Interviewer: A phenylalanine on one of the target's strands lies against several side chains of the binder's first helix. The target is a methyltransferase from Archangium, possibly a single domain of it, and the binder is a 94-residue miniprotein.

Target sequence: MHPLISAGVFYYLEKQAVEDTLRKIASTARGSVVAFDYFTTESLESRALYWRMARAGTRASGEPLKFGIDSRPPVSERLAGLLLSCGLSPGEHRVLGQETEGKRAWGGFAIAVVE

Starting binder: ESEFYEELYKEFLEFLREYLEKHGRKRAYPPYIDKKTGENVVFRLDLKDGKFEIEKYEEKKDAKIELPGNDFNVPTKEFKSEEEYIKELLSILN

This is the structural model for those sequences.
Amino acid sequence: MHPLISAGVFYYLEKQAVEDTLRKIASTARGSVVAFDYFTTESLESRALYWRMARAGTRASGEPLKFGIDSRPPVSERLAGLLLSCGLSPGEHRVLGQETEGKRAWGGFAIAVVE
Amino acid sequence: ESEFYEELYKEFLEFLREYLEKHGRKRAYPPYIDKKTGENVVFRLDLKDGKFEIEKYEEKKDAKIELPGNDFNVPTKEFKSEEEYIKELLSILN
Repeated sequence: MHPLISAGVFYYLEKQAVEDTLRKIASTARGSVVAFDYFTTESLESRALYWRMARAGTRASGEPLKFGIDSRPPVSERLAGLLLSCGLSPGEHRVLGQETEGKRAWGGFAIAVVE
Repeated sequence: ESEFYEELYKEFLEFLREYLEKHGRKRAYPPYIDKKTGENVVFRLDLKDGKFEIEKYEEKKDAKIELPGNDFNVPTKEFKSEEEYIKELLSILN
């Protein structure tokens, strides 16, 4: 039985901690997976009212959002690069937002696999 | 806004359900942090006969799952209690 982890914590961690987490998962049994959500650097850097409220509402403890996936299109290649650099194979991926007409993704849902 | 995170959570769980069903995976370990005690609680979620069932994770009987620095295990929305978390998770997945 391969564990599947649902994690909504990456955007509260420093980049090194995210990478350390992913590398730790990569050392588990082959066929293990992690499912996670993420925000992009576009959403973390946004000054739009909606994103300011979203960022404020994600922390009961008051901690800021610290980590985002590079939003340069296509974000799927940015995410895959991070996962591969940590020893994980990218799986299913759903981009949130649009990457057309100069727009950039604001987040996503991803699967990463231990091979 | 809480509406944003409620919808994001629902969409993420639907993504997870689709993945589990497509790949025939029957078990996941969704996490929860009890706001009253600060305790990390991990659940074992099982798909049996097309329906998800949940129970608490027991390290001696289940796969070890660790995240670094994890006094944080924050889902995309906050829950008032373990009971509320379980209820909503199963409502979305079933």

Designer: That residue is the target's F109. Every structure and binding outcome here is computed rather than measured. Each step makes one or more swaps in the baseline, meaning the best binder so far.

Interviewer: What does Y5P, in the first helix, do to affinity?

Designer: Nothing meaningful is predicted, so the baseline stays. The tyrosine rests against the target's T58, while proline meets the target's W51 as the binder repositions. Proline usually disrupts helices, but may be tolerated this near the start of one.

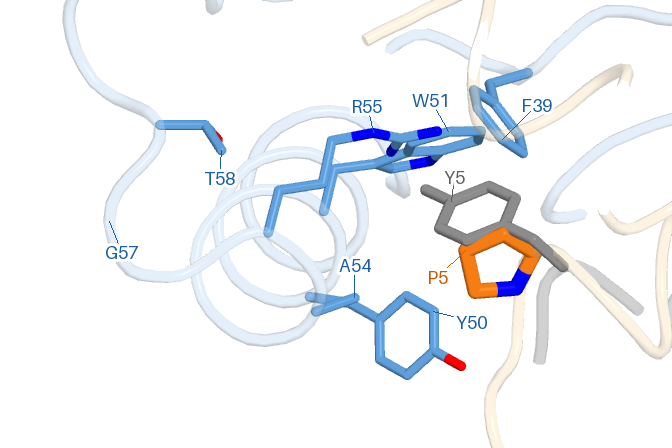
Y5P, with the old side chain in gray, the new one in orange, and target residues including W51 and T58 in blue. In every panel, a dashed line is a polar contact in that particular model; the description keeps to bonds found in a majority of the models.

Interviewer: Would F4L bind any differently from the baseline?

Designer: Essentially no differently, by prediction, and it isn't kept. The phenylalanine nestles among the target's F39, Y50, W51 and W106, whereas leucine only grazes the target's R47. New contacts, including a hydrogen bond from binder Y9 to target Y11, may compensate.

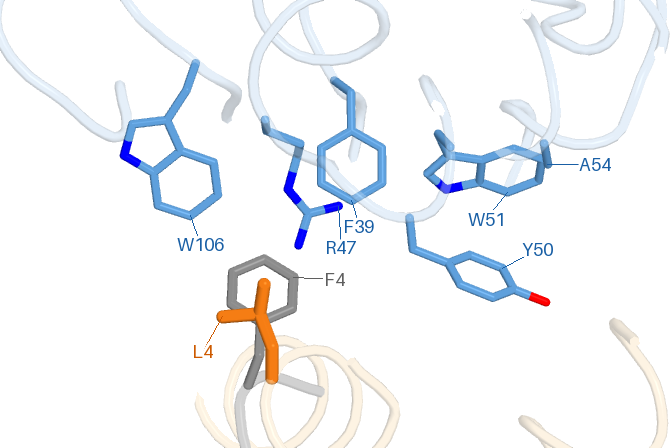
F4L with target residues F39, R47, Y50, W51 and W106.

Interviewer: Is complex formation favoured or disfavoured by Y5Q/I65K?

Designer: Favoured in the prediction, and this becomes the baseline. Binder position 5 moves from the target's T58 to its M53, and loop position 65 gives up a faint contact with target P3. The binder's F4 also reaches M53, and its Y9 hydrogen-bonds to target Y11. Neither swap can take the credit alone.

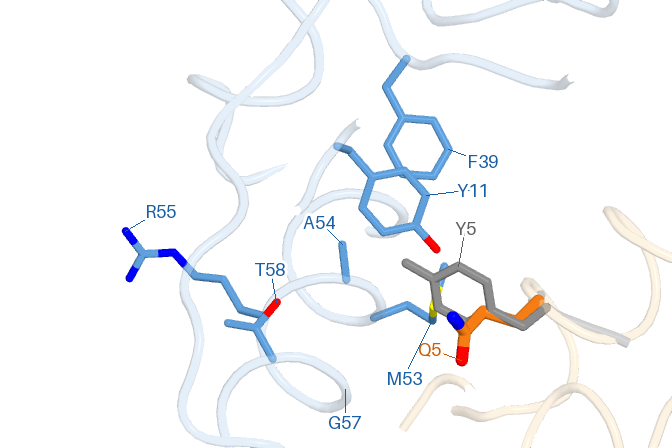
Y5Q with target residues including M53 and T58.

Interviewer: Does E1K/F15V compromise recognition of the target?

Designer: Yes, predicted recognition suffers badly, and the pair is dropped. No reliable placement of the binder emerges. Its E1 only brushes target R52 in the baseline, but its F15 lies across the target's E92, R94, F109, A110 and I111. I suspect valine is too small for that surface, though the swaps aren't separated.

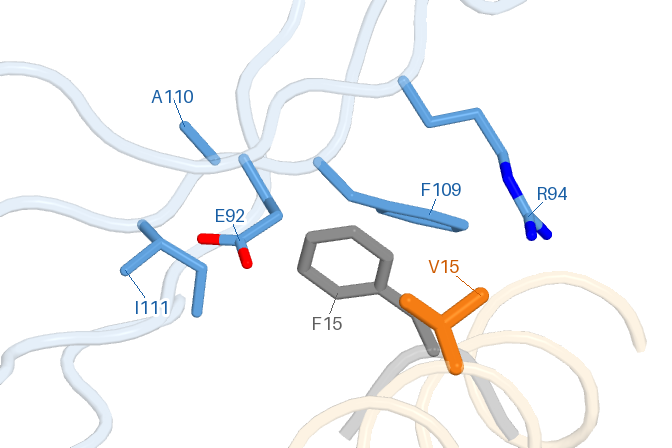
F15V laid onto the earlier design's pose, with target residues E92, R94, F109, A110 and I111.

Interviewer: What happens to affinity with Y9F/E11F?

Designer: Predicted affinity falls sharply, so the baseline stands. Without its hydroxyl, binder position 9 cannot hydrogen-bond to target Y11. Binder position 11 touches target F109 as either glutamate or phenylalanine, so the ring finds no new partner. Either swap, or both, could be responsible.

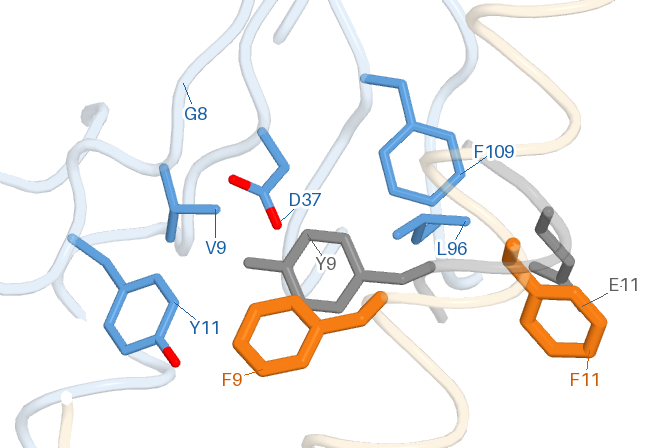
Y9F/E11F with target residues including V9, Y11 and F109.

Interviewer: Would F15I/P31L change how the binder holds the target?

Designer: Yes, it is predicted to bind far more weakly and is set aside. In the baseline, binder F15 covers the patch around target F109, and binder P31 touches target S6. The variant's placement is too uncertain to interpret. Isoleucine may be a poor substitute for a flat ring, but the proline swap could contribute.

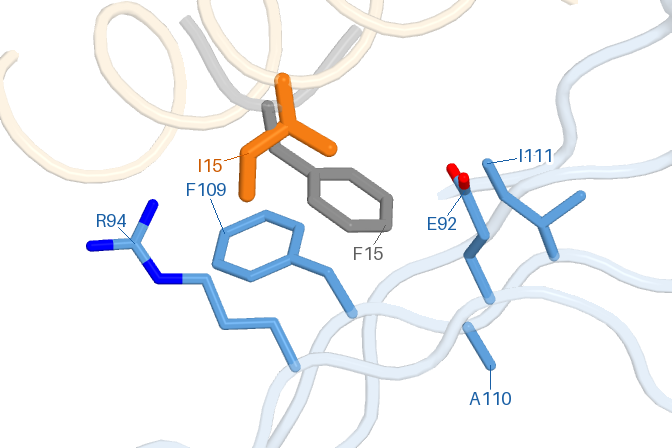
F15I with target residues E92, R94, F109, A110 and I111.

Interviewer: Does P30S, in the binder's first strand, favour or disfavour the complex?

Designer: It favours the modelled complex and is carried forward. Proline only skims target S6, while serine hydrogen-bonds to the backbone of target A35. The binder resettles, and its Y29 makes backbone hydrogen bonds with the target's V33 and A35. Proline restricts the backbone and lacks an amide hydrogen, so removing it plausibly frees this strand to pair with the target.

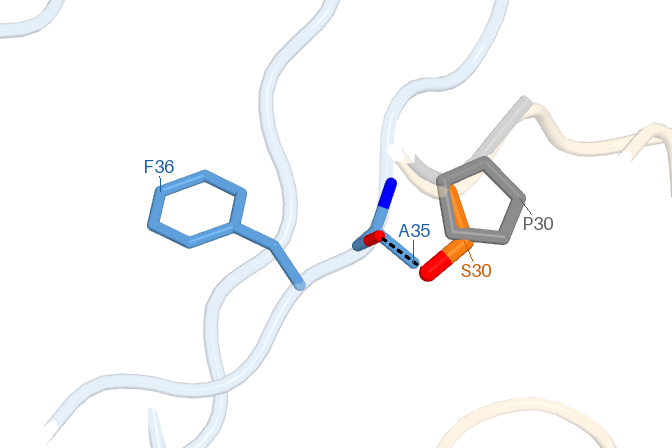
P30S, with the old binder laid onto the new pose, beside target residues A35 and F36.

Interviewer: Is recognition compromised by Y19L?

Designer: Yes, severely in the prediction, so tyrosine stays. Leucine still reaches the target's V33 and I111 but not its E92, and binder Y29 loses its backbone bond to V33. This helix position seems to need the ring's reach as well as its hydrophobicity.

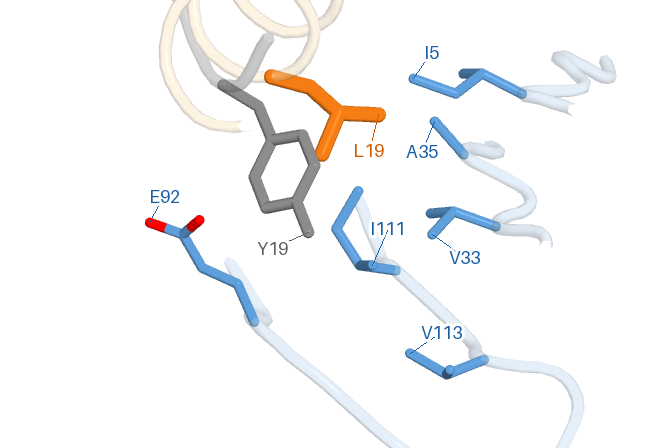
Y19L with target residues including V33, E92 and I111.

Interviewer: What does E1S do to affinity?

Designer: Computed affinity holds steady, and the baseline is unchanged. Neither residue has a lasting target contact at this tip of the binder, which probably explains the indifference.

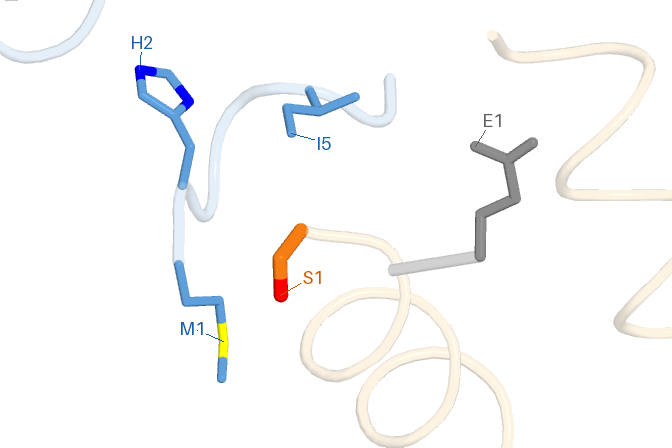
E1S, with the old binder laid onto the new pose, and target residues M1, H2 and I5.

Interviewer: Would Y9D/E59D bind differently from the baseline?

Designer: Yes, more weakly by prediction, so it isn't adopted. In this baseline, binder Y9 hydrogen-bonds to target D37, and aspartate instead puts like charges close together. Shortening binder E59 removes a salt bridge to target K24. Both changes look electrostatically costly, and I can't apportion the loss.

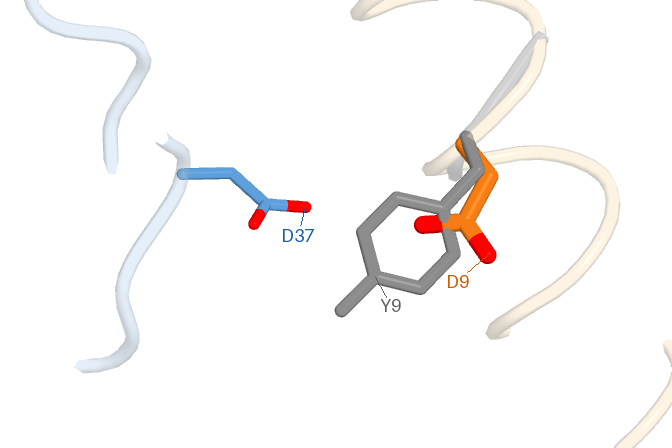
Y9D beside target residue D37.

Interviewer: Is the complex favoured or disfavoured by L20I?

Designer: Neither, as modelled, and leucine remains. Leucine lightly touches target V33, and isoleucine is just as marginal against target I5. Binder Y9 loses its bond to target D37 while binder Q5 gains one to target Y12, so the changes may cancel.

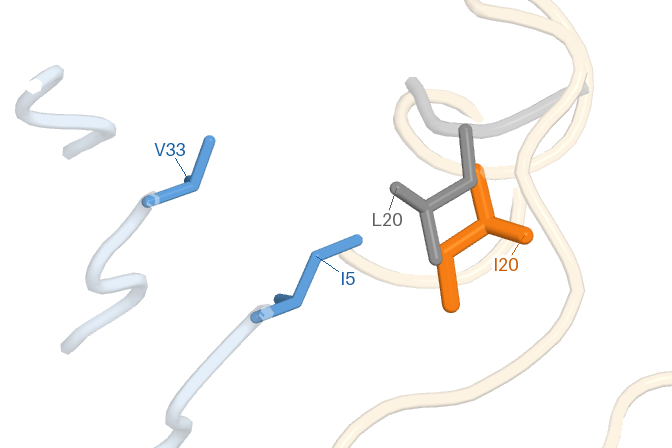
L20I with target residues I5 and V33.

Interviewer: Does R25E, in the loop after the first helix, compromise recognition?

Designer: No, predicted recognition improves, making this the baseline. Arginine bonds to the backbone of target G31 and leans on target V33. Glutamate instead lies against target M1 and bonds to its backbone. The binder's Y9, F12 and Y19 gain contacts with the target's A7, I5 and P3, respectively, although binder Y29 loses its bond to V33. The benefit may come from this wider hold on the target's N-terminal loop.

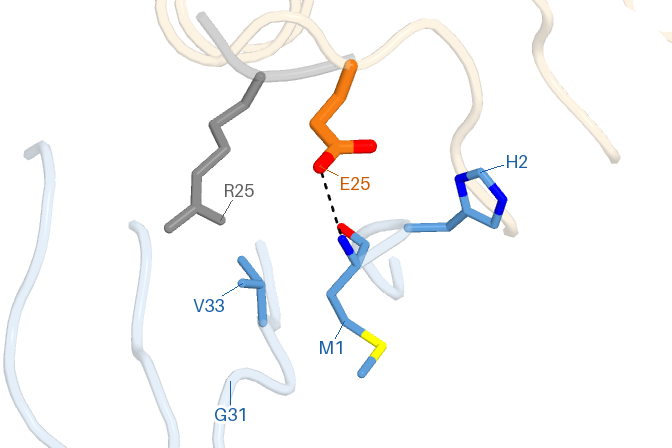
R25E with target residues M1, H2, G31 and V33.

Interviewer: How does G69P affect affinity?

Designer: Expected affinity is about the same, so glycine stays. This binder loop position makes no persistent target contact with either residue, and it apparently tolerates the stiffer backbone.

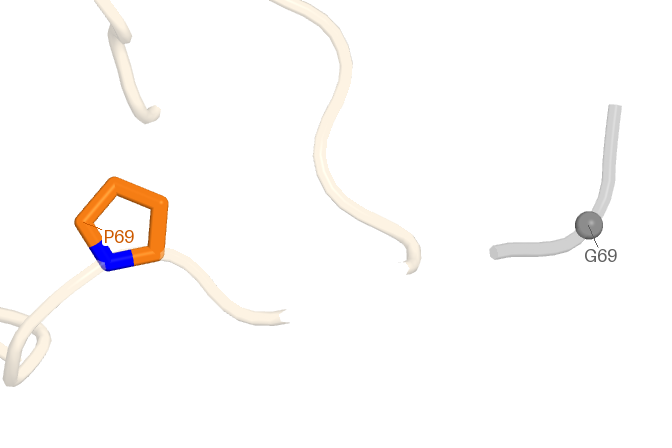
G69P, with the old binder laid onto the new pose and no target residue near enough to draw.

Interviewer: Would L16I/H23N bind any differently?

Designer: Yes, predicted binding is weaker, and the pair is discarded. Binder H23 touches and hydrogen-bonds to target E92, while the shorter asparagine finds no stable partner. Binder position 16 moves from the target's I5 to its A35, and the binder's F12 and Y19 lose contacts with the target's N-terminal loop. Either loss could matter.

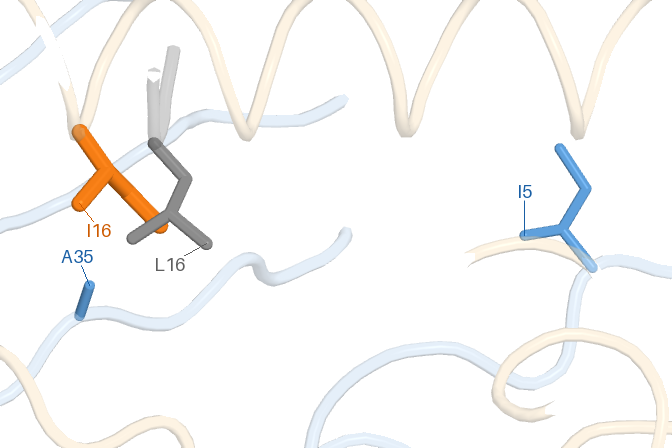
L16I with target residues I5 and A35.

Interviewer: Is complex formation favoured or disfavoured by F15M?

Designer: Strongly disfavoured in the prediction, so phenylalanine stays. Methionine keeps most of the same neighbours but misses target A110, and binder H23 no longer lies against target E92. That modest change hardly explains so large a drop. This swap does isolate position 15, and together with the valine and isoleucine variants it suggests that the rigid aromatic shape matters.

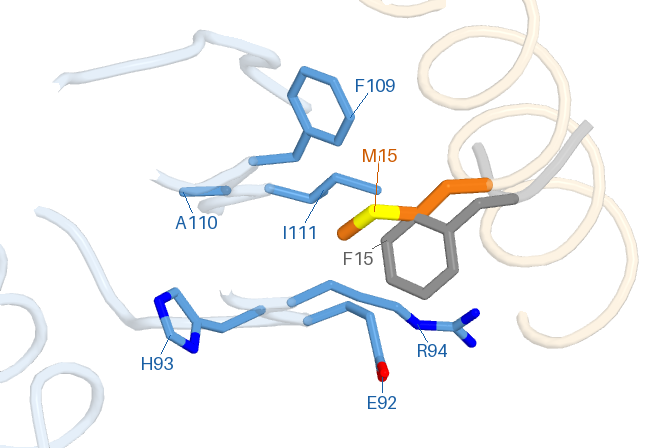
F15M, with the old binder laid onto the new pose, among target residues including E92, F109 and A110.

Interviewer: Does E18D compromise recognition?

Designer: No, modelled recognition is unaffected, and the baseline holds. Aspartate forms a salt bridge with target R94, which glutamate scarcely reaches. Surface salt bridges often yield little because both charges must shed water, which may apply here.

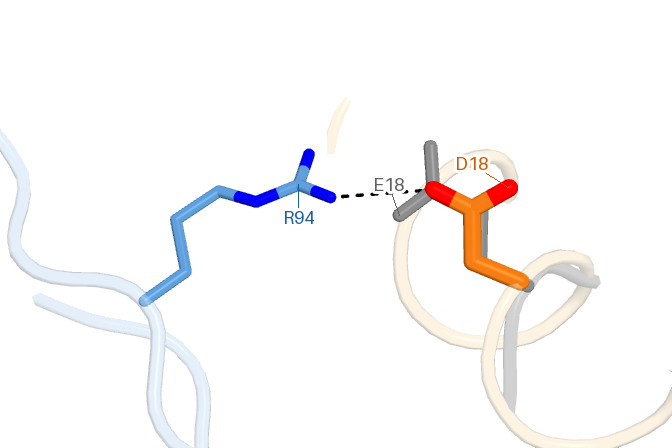
E18D beside target residue R94.

Interviewer: What does F12H do to affinity?

Designer: It lowers predicted affinity a great deal and is rejected. Phenylalanine sits among the target's I5, A7, A35, F36 and F109. Histidine keeps F36 and F109, touches target D37 and hydrogen-bonds to target S6, but loses I5, A7 and A35. A polar ring probably suits this hydrophobic pocket poorly, even with a new bond.

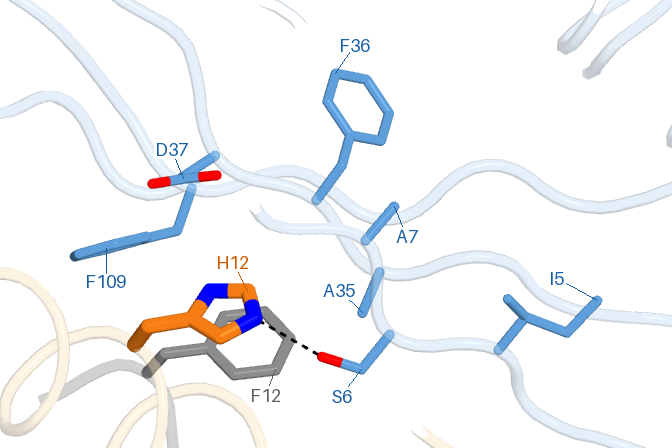
F12H with target residues I5, S6, A7, A35, F36, D37 and F109.

Interviewer: Would E59Q leave binding any different from the baseline?

Designer: Yes, weaker as computed, so glutamate stays. Neither residue has a consistent target partner in this arrangement. The binder's Y19 and L20 lose target P3, and its R27 loses packing against target H2, but the contacts don't explain how the swap causes that.

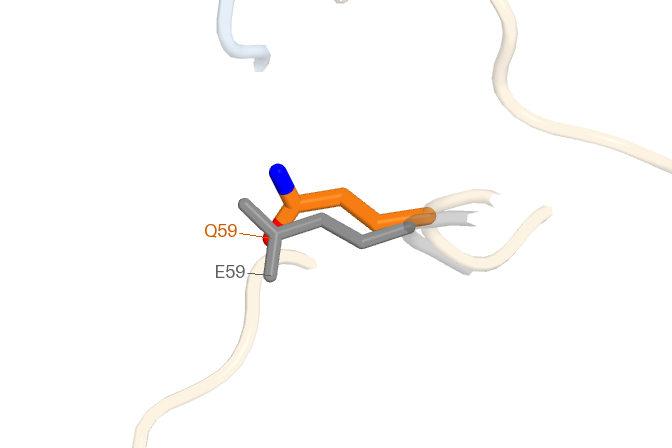
E59Q, with the old binder laid onto the new pose and no target residue close enough to show.

Interviewer: Which design comes out best overall?

Designer: The one carrying Y5Q/R25E/P30S/I65K. It is predicted to bind far better than the start, with a confidently modelled interface.

Its sequence is: ESEFQEELYKEFLEFLREYLEKHGEKRAYSPYIDKKTGENVVFRLDLKDGKFEIEKYEEKKDAKKELPGNDFNVPTKEFKSEEEYIKELLSILN

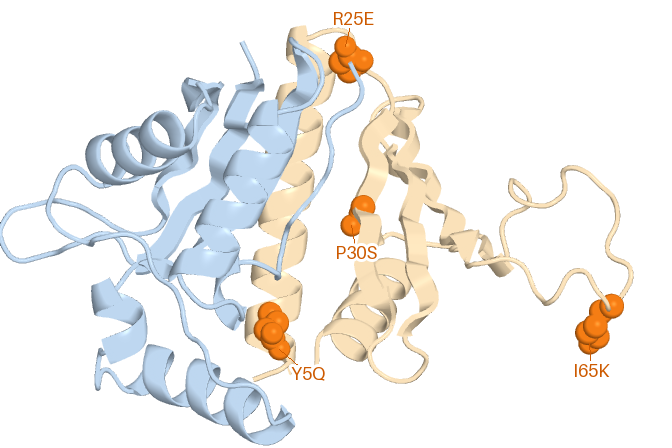
The whole final complex, with the target pale blue, the binder pale orange, and side chains that differ from the start as orange spheres.

Interviewer: So what does this target want from a binder?

Designer: The predictions favour a helix that lays aromatic side chains across the target's strands. Binder F12 fills the hydrophobic pocket between target I5 and F109, binder F15 covers the target's F109 to I111 and E92 to R94, and binder Y19 spans the target's P3, V33, E92 and I111. At the edges, the binder's F4 and L8 meet the target's F39 and W106, though leucine is tolerated at position 4. The binder's K22 and H23 offer target E92 a positive charge and a hydrogen bond, and its Y9 bonds to target Y11.

They also favour holding the target's N-terminal loop. That means glutamate at binder position 25 beside target M1, serine in place of proline at position 30, and a strand in which binder Y29 pairs backbone to backbone with the target's P3 and I5.

On these predictions, avoid non-aromatic replacements at binder positions 15 and 19 and a polar ring at 12. Be wary of an acid facing target D37, and of replacing binder E59, even though its role is unclear. An added salt bridge or hydrogen bond does not by itself mean stronger predicted binding, especially when hydrophobic contact is lost in exchange.